Designing a nanobody against a receiver domain

The nanobody covers a helix, a loop and an exposed strand, plus parts of neighbouring helices, on the Cyclic-phosphate processing Receiver domain-containing protein from a marine sediment metagenome. All structures and outcomes here are computed predictions, untested by experiment.

Target sequence: MLVFILEDDPVRMEKFIRELSCDEIHHVETVDAGKELLLKNKYDLLLLDHDLGGEQMVDSWKQNTGYQLAKFIPKTQNKDTPCITHTCNPAGADNILSVLPHAIKVPFPSLNIAAIGEFVEQHKQGM

Starting nanobody: QVQLVESGGGSVQAGGSLRLSCAASGQTFSNYLYGWFRQAPGKEREGVAALIAGDGRQYYADSVKGRFTVSLDNAKNTVYLQMNSLKPEDTALYYCAARFIISDDKTESIVRNYWGQGTQVTVSA

Here is the predicted structure of the unmutated complex.
């Protein structure tokens, strides 16, 4: 399982690394780095934060937000890749879902990282 | 390239102890996170214990806290899981995992996860 993570918080990222049952993680902290990887690779799971660059509750129209990356995803081979947005920014999460309607909104404190692998495996078998 | 070889599994009575070993070969100086996972038949794989080699932080699942201890012998490149006060519910296939950060770019990194083949632990009542 190859997982893409957009996350700029090192505490959250350490928890993903520790608890996620997968083969490889591609981690980016910026939208521009994320676009490059999403064009090059097909992922099994996308994990998207919204607020990047150390800011909280960032407006989605700003260039370095998870919403801006989410708008790009449909133009890539990852358009149908299972996606979870783990942001605690409610407006950011809703904007991500507006362009990725298959995504699931789960704020990070509520995210069961250990169960993600089972969800992805069941989704892949249903495809 | 990293290879992980687990050993030390077996059968034991409840209340007994086992020590699992995970020998890592090809290890480099990169930041490593070692983990032990387990999977019982028909259940999800779950994290049991983790150790961050660089600073020695340890993490445990609530179900094993106080009974299991993870440790690292740097000279042997071997991670251990000491399992004490074993219960029948600890019966599972136990996996060693190693997480390596391959990129050091602050805006982009690759984390590769290596898995051992697993070693069976069976705890009888």
């Amino acid at each position: 399982m190859l997982v893409f993570i957009l996350e700029d918080d090192p505490v959250r990222m350490e928890k993903f690394i520790r608890e996620l049952s997968c083969d490889e993680i591609h981690h980016v902290e910026t939208v521009d780095a994320g676009k490059e990887l999403l064009l090059k690779n097909k992922y099994d799971l996308l994990l998207l934060d919204h607020d990047l660059g150390g800011e909280q509750m960032v407006d989605s129209w700003k260039q370095n937000t998870g919403y801006q990356l989410a708008k790009f995803i449909p133009k890539t081979q990852n358009k149908d890749t299972p996606c979870i947005t783990h942001t605690c920014n409610p407006a950011g999460a809703d904007n991500i879902l507006s362009v990725l309607p298959h995504a699931i909104k789960v704020p990070f404190p509520s995210l069961n990282i250990a169960a993600i692998g089972e969800f992805v495996e069941q989704h892949k078998q249903g495809m | 390239q990293v290879q992980l070889v687990e050993s030390g599994g077996g059968s034991v009575q409840a209340g007994g102890s086992l020590r699992l070993s995970c020998a890592a070969s090809g290890q480099t100086f990169s930041n490593y996170l070692y983990g032990w996972f387990r999977q019982a038949p028909g259940k999800e794989r779950e994290g049991v214990a983790a150790l961050i080699a660089g600073d020695g932080r340890q993490y445990y699942a609530d179900s094993v806290k106080g009974r299991f201890t993870v440790s690292l012998d740097n000279a042997k490149n071997t991670v251990y899981l000491q399992m004490n006060s074993l219960k029948p519910e600890d019966t599972a296939l136990y996996y060693c995992a190693a997480r390596f950060i391959i990129s050091d770019d602050k805006t982009e990194s690759i984390v590769r996860n290596y898995w051992g083949q697993g070693t069976q632990v069976t705890v009888s009542a």

Numbering runs sequentially along each chain, and residues belong to the nanobody unless marked as the target's. CDR1 and CDR2 meet the helix at target E14 and R18, while CDR3 pairs with the target backbone from D23 to E29. Each design is made from the best design so far and compared with it.

Problem 1. What does R57Y/Y59R/R99E, in CDR2 and CDR3, do to the starting nanobody?

Solution. Predicted affinity is far lower, and the nanobody cannot be placed reliably. Originally, R57 and Y59 bond to target E14, and R99 to the backbone of target I17 and L20. Disrupting these bonds may explain the drop.

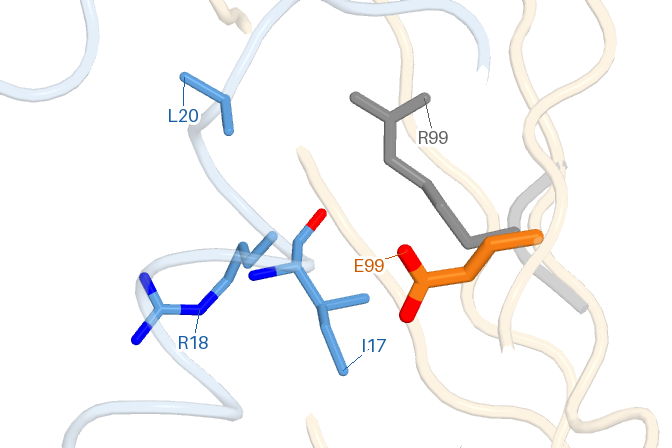
R99E overlaid on the earlier pose near target I17, R18 and L20, with the old side chain gray, the new orange and target residues blue. Throughout, dashed lines are the polar contacts of just the one model drawn; the discussion ignores those that don't recur across predictions.

Problem 2. How does L33W/V111S, in CDR1 and CDR3, fare?

Solution. It has far lower predicted affinity and no dependable pose. L33 normally rests on target R18, and V111 on target I17 and I25. Tryptophan may crowd the helix, while small, polar serine probably suits the two isoleucines poorly.

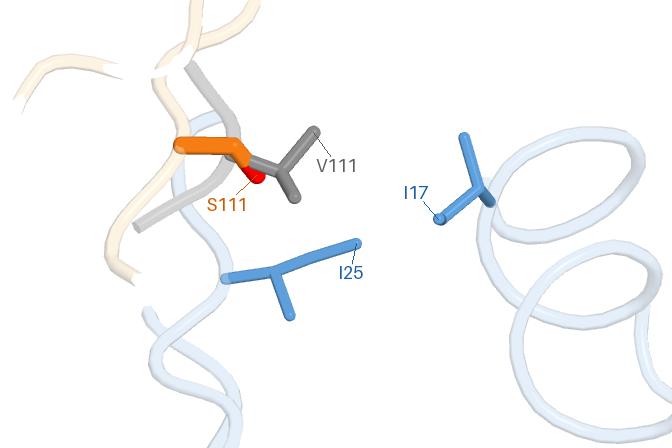
V111S beside target I17 and I25.

Problem 3. What follows from Y59F/S109H?

Solution. Predicted affinity is lower. F59 still touches target R18 but lacks the hydroxyl that bonds to target E14. H109 keeps its backbone bond to target H27, trading a side-chain hydrogen bond for packing. Either change could be responsible.

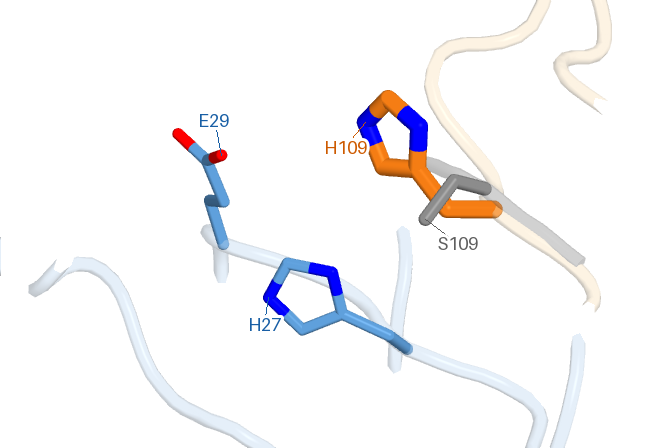
S109H beside target H27 and E29.

Problem 4. What is the effect of E108R/N113I in CDR3?

Solution. Predicted affinity is higher, and both mutations carry forward. E108 sits near the like charge of target E36, whereas R108 forms a salt bridge with it. I113 gives up a hydrogen bond to target C22 but extends its packing to target E24 and I25. Both the charge match and the broader packing plausibly help.

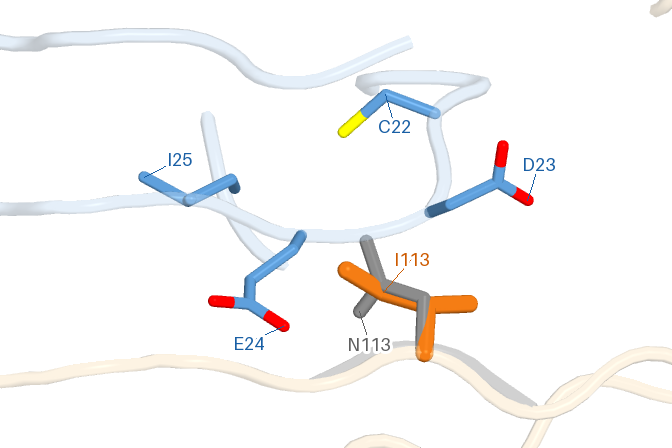
N113I beside target C22, D23, E24 and I25.

Problem 5. How does R57N/I110L/I113W compare?

Solution. The result is far lower predicted affinity, with a pose too uncertain to interpret. Asparagine lacks the charge that pairs R57 with target E14, leucine reshapes a side chain lying on target E24 and H26, and tryptophan may be too bulky beside target C22.

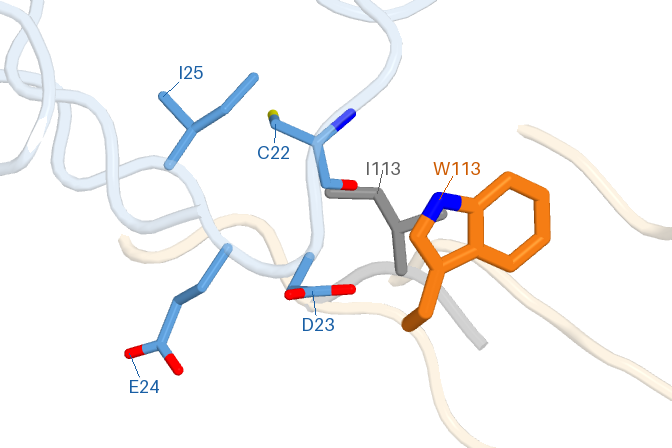
I113W beside target C22, D23, E24 and I25.

Problem 6. What happens with Y59D/I113V?

Solution. This pair lowers predicted affinity. D59 gains a salt bridge to target R18 but loses the bond to target E14. The shorter V113 retains only target D23, so the new bridge apparently cannot offset the losses.

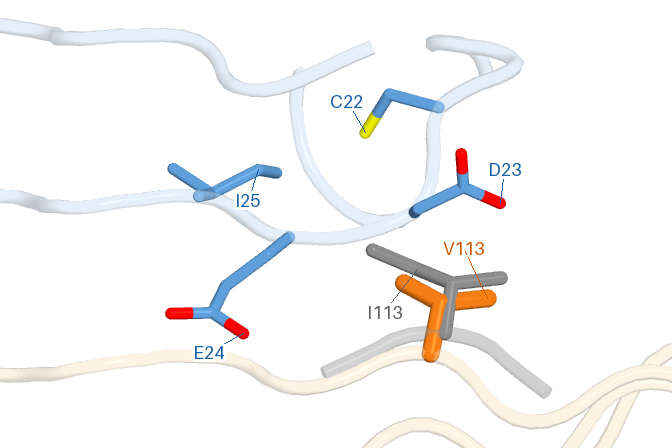
I113V beside target C22, D23, E24 and I25.

Problem 7. What about Y59D/R108N?

Solution. Predicted affinity again comes out lower. D59 makes the same trade, while the neutral N108 loses the bridge to target E36 and only grazes the surface. Neither design isolates Y59D, so its own cost is unknown.

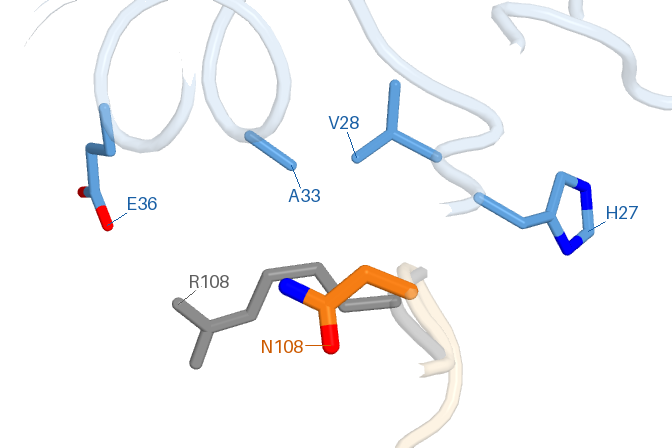
R108N near target H27, V28, A33 and E36.

Problem 8. How does T107L/V111M affect the design?

Solution. It gives lower predicted affinity. M111 keeps valine's contacts, but L107 loses the backbone bond to target E29, and S109 loses its side-chain bond to target H27. This end of the strand pairing may be loosening.

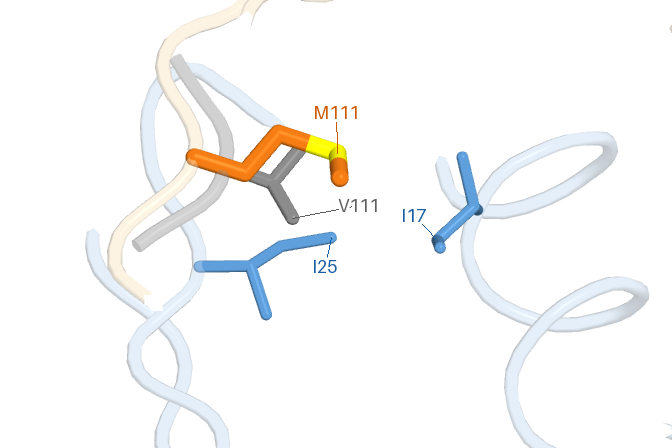
V111M beside target I17 and I25.

Problem 9. What does L33F/R112G do?

Solution. Predicted affinity is far lower. F33 adds contact with target I17, but glycine removes the salt bridge to target E24, and neighbouring I113 loses most of its packing. A flexible glycine may unsettle the CDR3 strand.

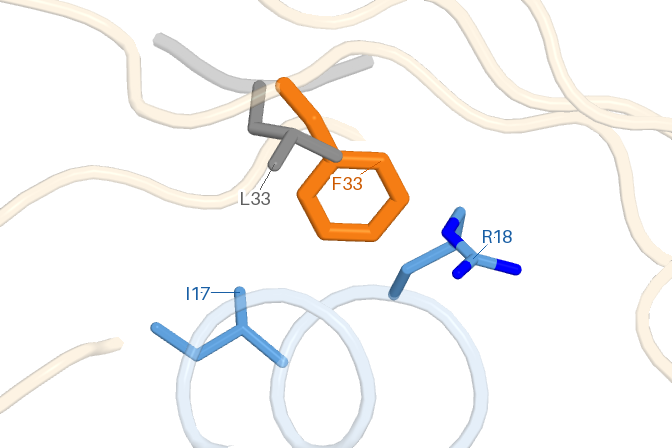
L33F beside target I17 and R18.

Problem 10. What comes of F29S/R99V?

Solution. Predicted affinity is far higher, making this the best design so far. Position 29, in CDR1, has no lasting target contact before or after. V99 loses arginine's backbone bond to target I17 but still packs there, and framework R45 gains contact with target S21. A compact nonpolar residue may suit this spot, though the contacts neither explain so large a gain nor separate the mutations.

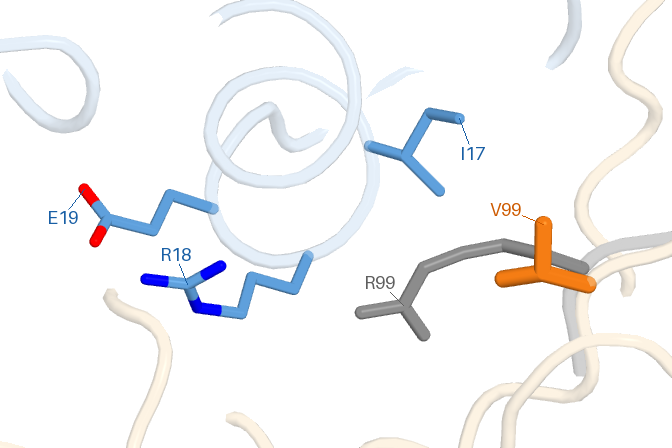
R99V near target I17, R18 and E19.

Problem 11. How does L33G/R57W fare?

Solution. Far lower predicted affinity results. G33 no longer reaches target R18, and W57 lies against target E14 without a salt bridge. Y32 also loses its contacts with target E14 and I17, suggesting a wider loss of fit along the helix.

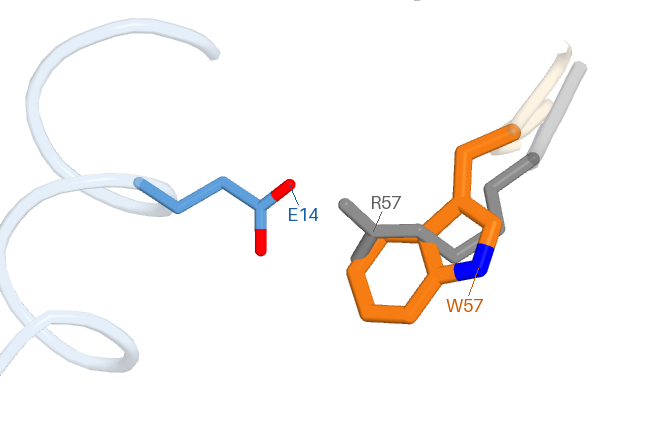
R57W beside target E14.

Problem 12. What is the effect of R57K/T107G/V111Y?

Solution. Predicted affinity is about the same, so none is kept. Y111 preserves valine's contacts and adds target M13 and H27. However, K57 loses the bridge to target E14 despite its positive charge, and G107 loses the bond to target E29. Gains and losses may cancel.

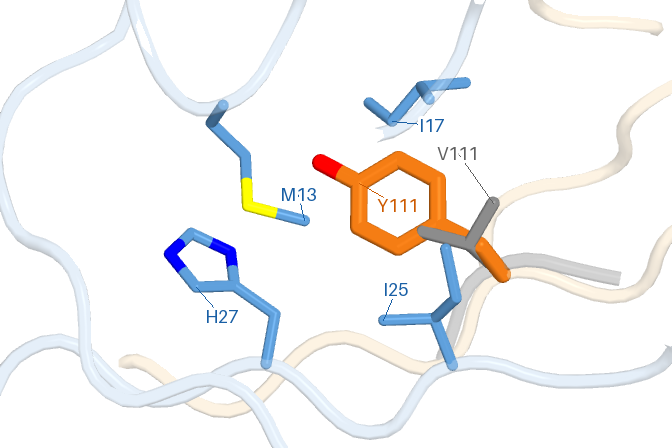
V111Y beside target M13, I17, I25 and H27.

Problem 13. What follows from Y32W/I113V?

Solution. The pair has lower predicted affinity. W32 touches target E14 and I17 but lacks tyrosine's hydrogen bond to the glutamate, while V113 loses target C22. Both designs containing V113 pack less there, hinting that isoleucine's extra carbon matters.

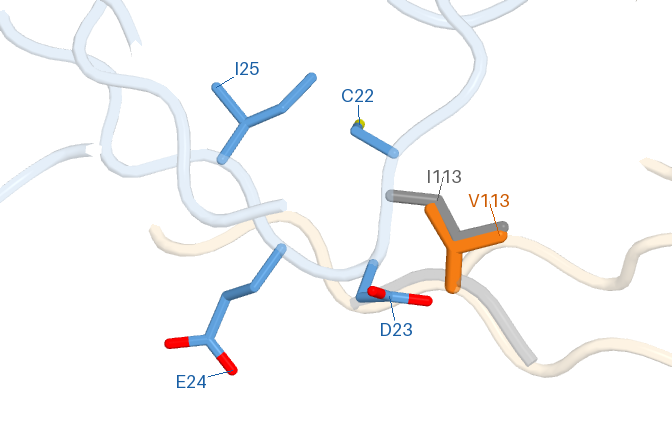
I113V beside target C22, D23, E24 and I25.

Problem 14. How does D104E/T107G/V111Y compare?

Solution. Predicted affinity is higher, and all three mutations carry forward. Y111 again adds target M13 and H27, and this time G107 keeps the backbone bond to target E29. Position 104, in CDR3, makes no consistent contact in either form. Comparison with design 12 suggests that retaining R57 helps, although D104E may act indirectly.

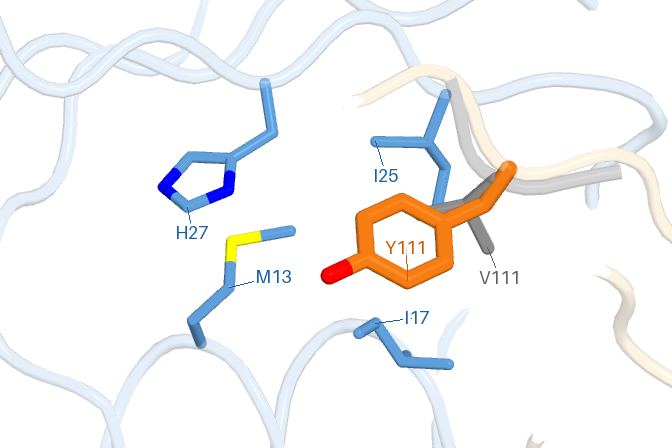
V111Y beside target M13, I17, I25 and H27.

Problem 15. What happens with Q58T/S109L?

Solution. Predicted affinity is essentially unchanged, and the pair is dropped. Neither residue at CDR2 position 58 steadily contacts the target. L109 keeps the backbone bond to target H27, which needs no side-chain hydroxyl, while G107 loses its bond to target E29.

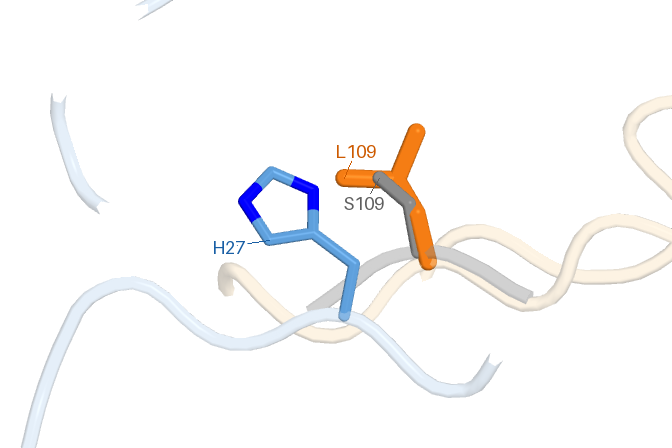
S109L beside target H27.

Problem 16. What does R108G/I110M do?

Solution. There is little change in predicted affinity, and neither mutation is kept. G108 loses the bridge to target E36, M110 retains target H26 but not E24, and Y111 packs less widely. The contacts do not explain why these losses are tolerated.

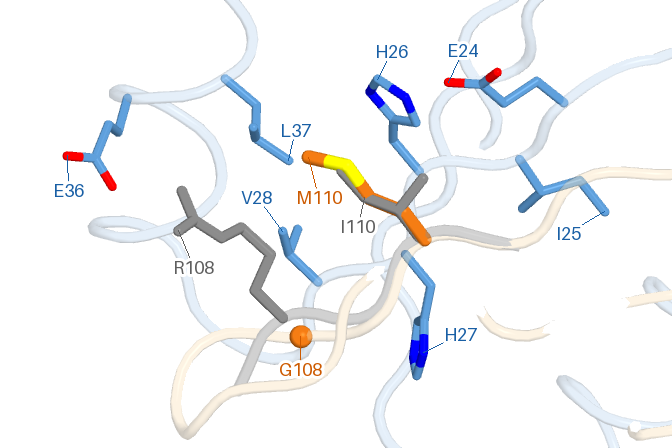
R108G/I110M near target E24 through V28, E36 and L37.

Problem 17. How does G107I/S109T fare?

Solution. Predicted affinity stays about level, so the best design so far stands. Both residues keep their backbone bonds, to target E29 and H27 respectively. I107 adds contact with target A33, while R108 loses target V28. Backbone pairing seems to accommodate varied side chains here.

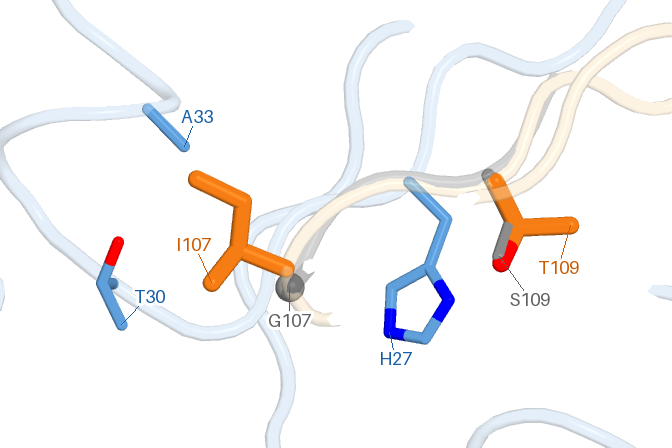
G107I/S109T near target H27, T30 and A33.

The best overall is design 14, which carries F29S/R99V/D104E/T107G/E108R/V111Y/N113I. It has far higher predicted affinity than the start and a confidently modelled interface.

Final nanobody: QVQLVESGGGSVQAGGSLRLSCAASGQTSSNYLYGWFRQAPGKEREGVAALIAGDGRQYYADSVKGRFTVSLDNAKNTVYLQMNSLKPEDTALYYCAAVFIISEDKGRSIYRIYWGQGTQVTVSA

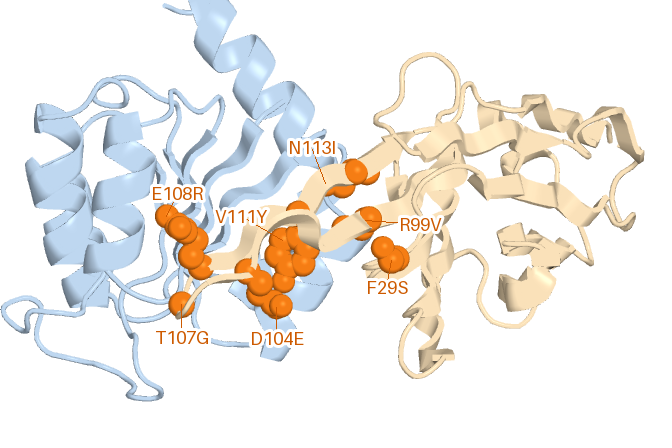
The final complex, with the target pale blue, the nanobody pale orange and side chains that differ from the start as orange spheres.

Against this target, the predictions favor a CDR3 that pairs with the exposed strand through the backbone at positions 107, 109, 111 and 113. They favor tyrosine at 111 over target M13, I17 and I25, isoleucine at 113 beside target C22, and compact valine at 99 against target I17, with R112 bridging to target E24. Along the helix, they favor Y32, R57 and Y59 as polar partners for target E14, and leucine at 33 against target R18.

Positions 107 to 110 look more tolerant, although an acid at 108 faces a like charge on target E36. The predictions argue against removing the polar bonds to target E14, and against glycine at 33 or 112, serine at 111, or large aromatics at 33 or 113. Every mutation is tested alongside others, so each of these preferences remains an inference.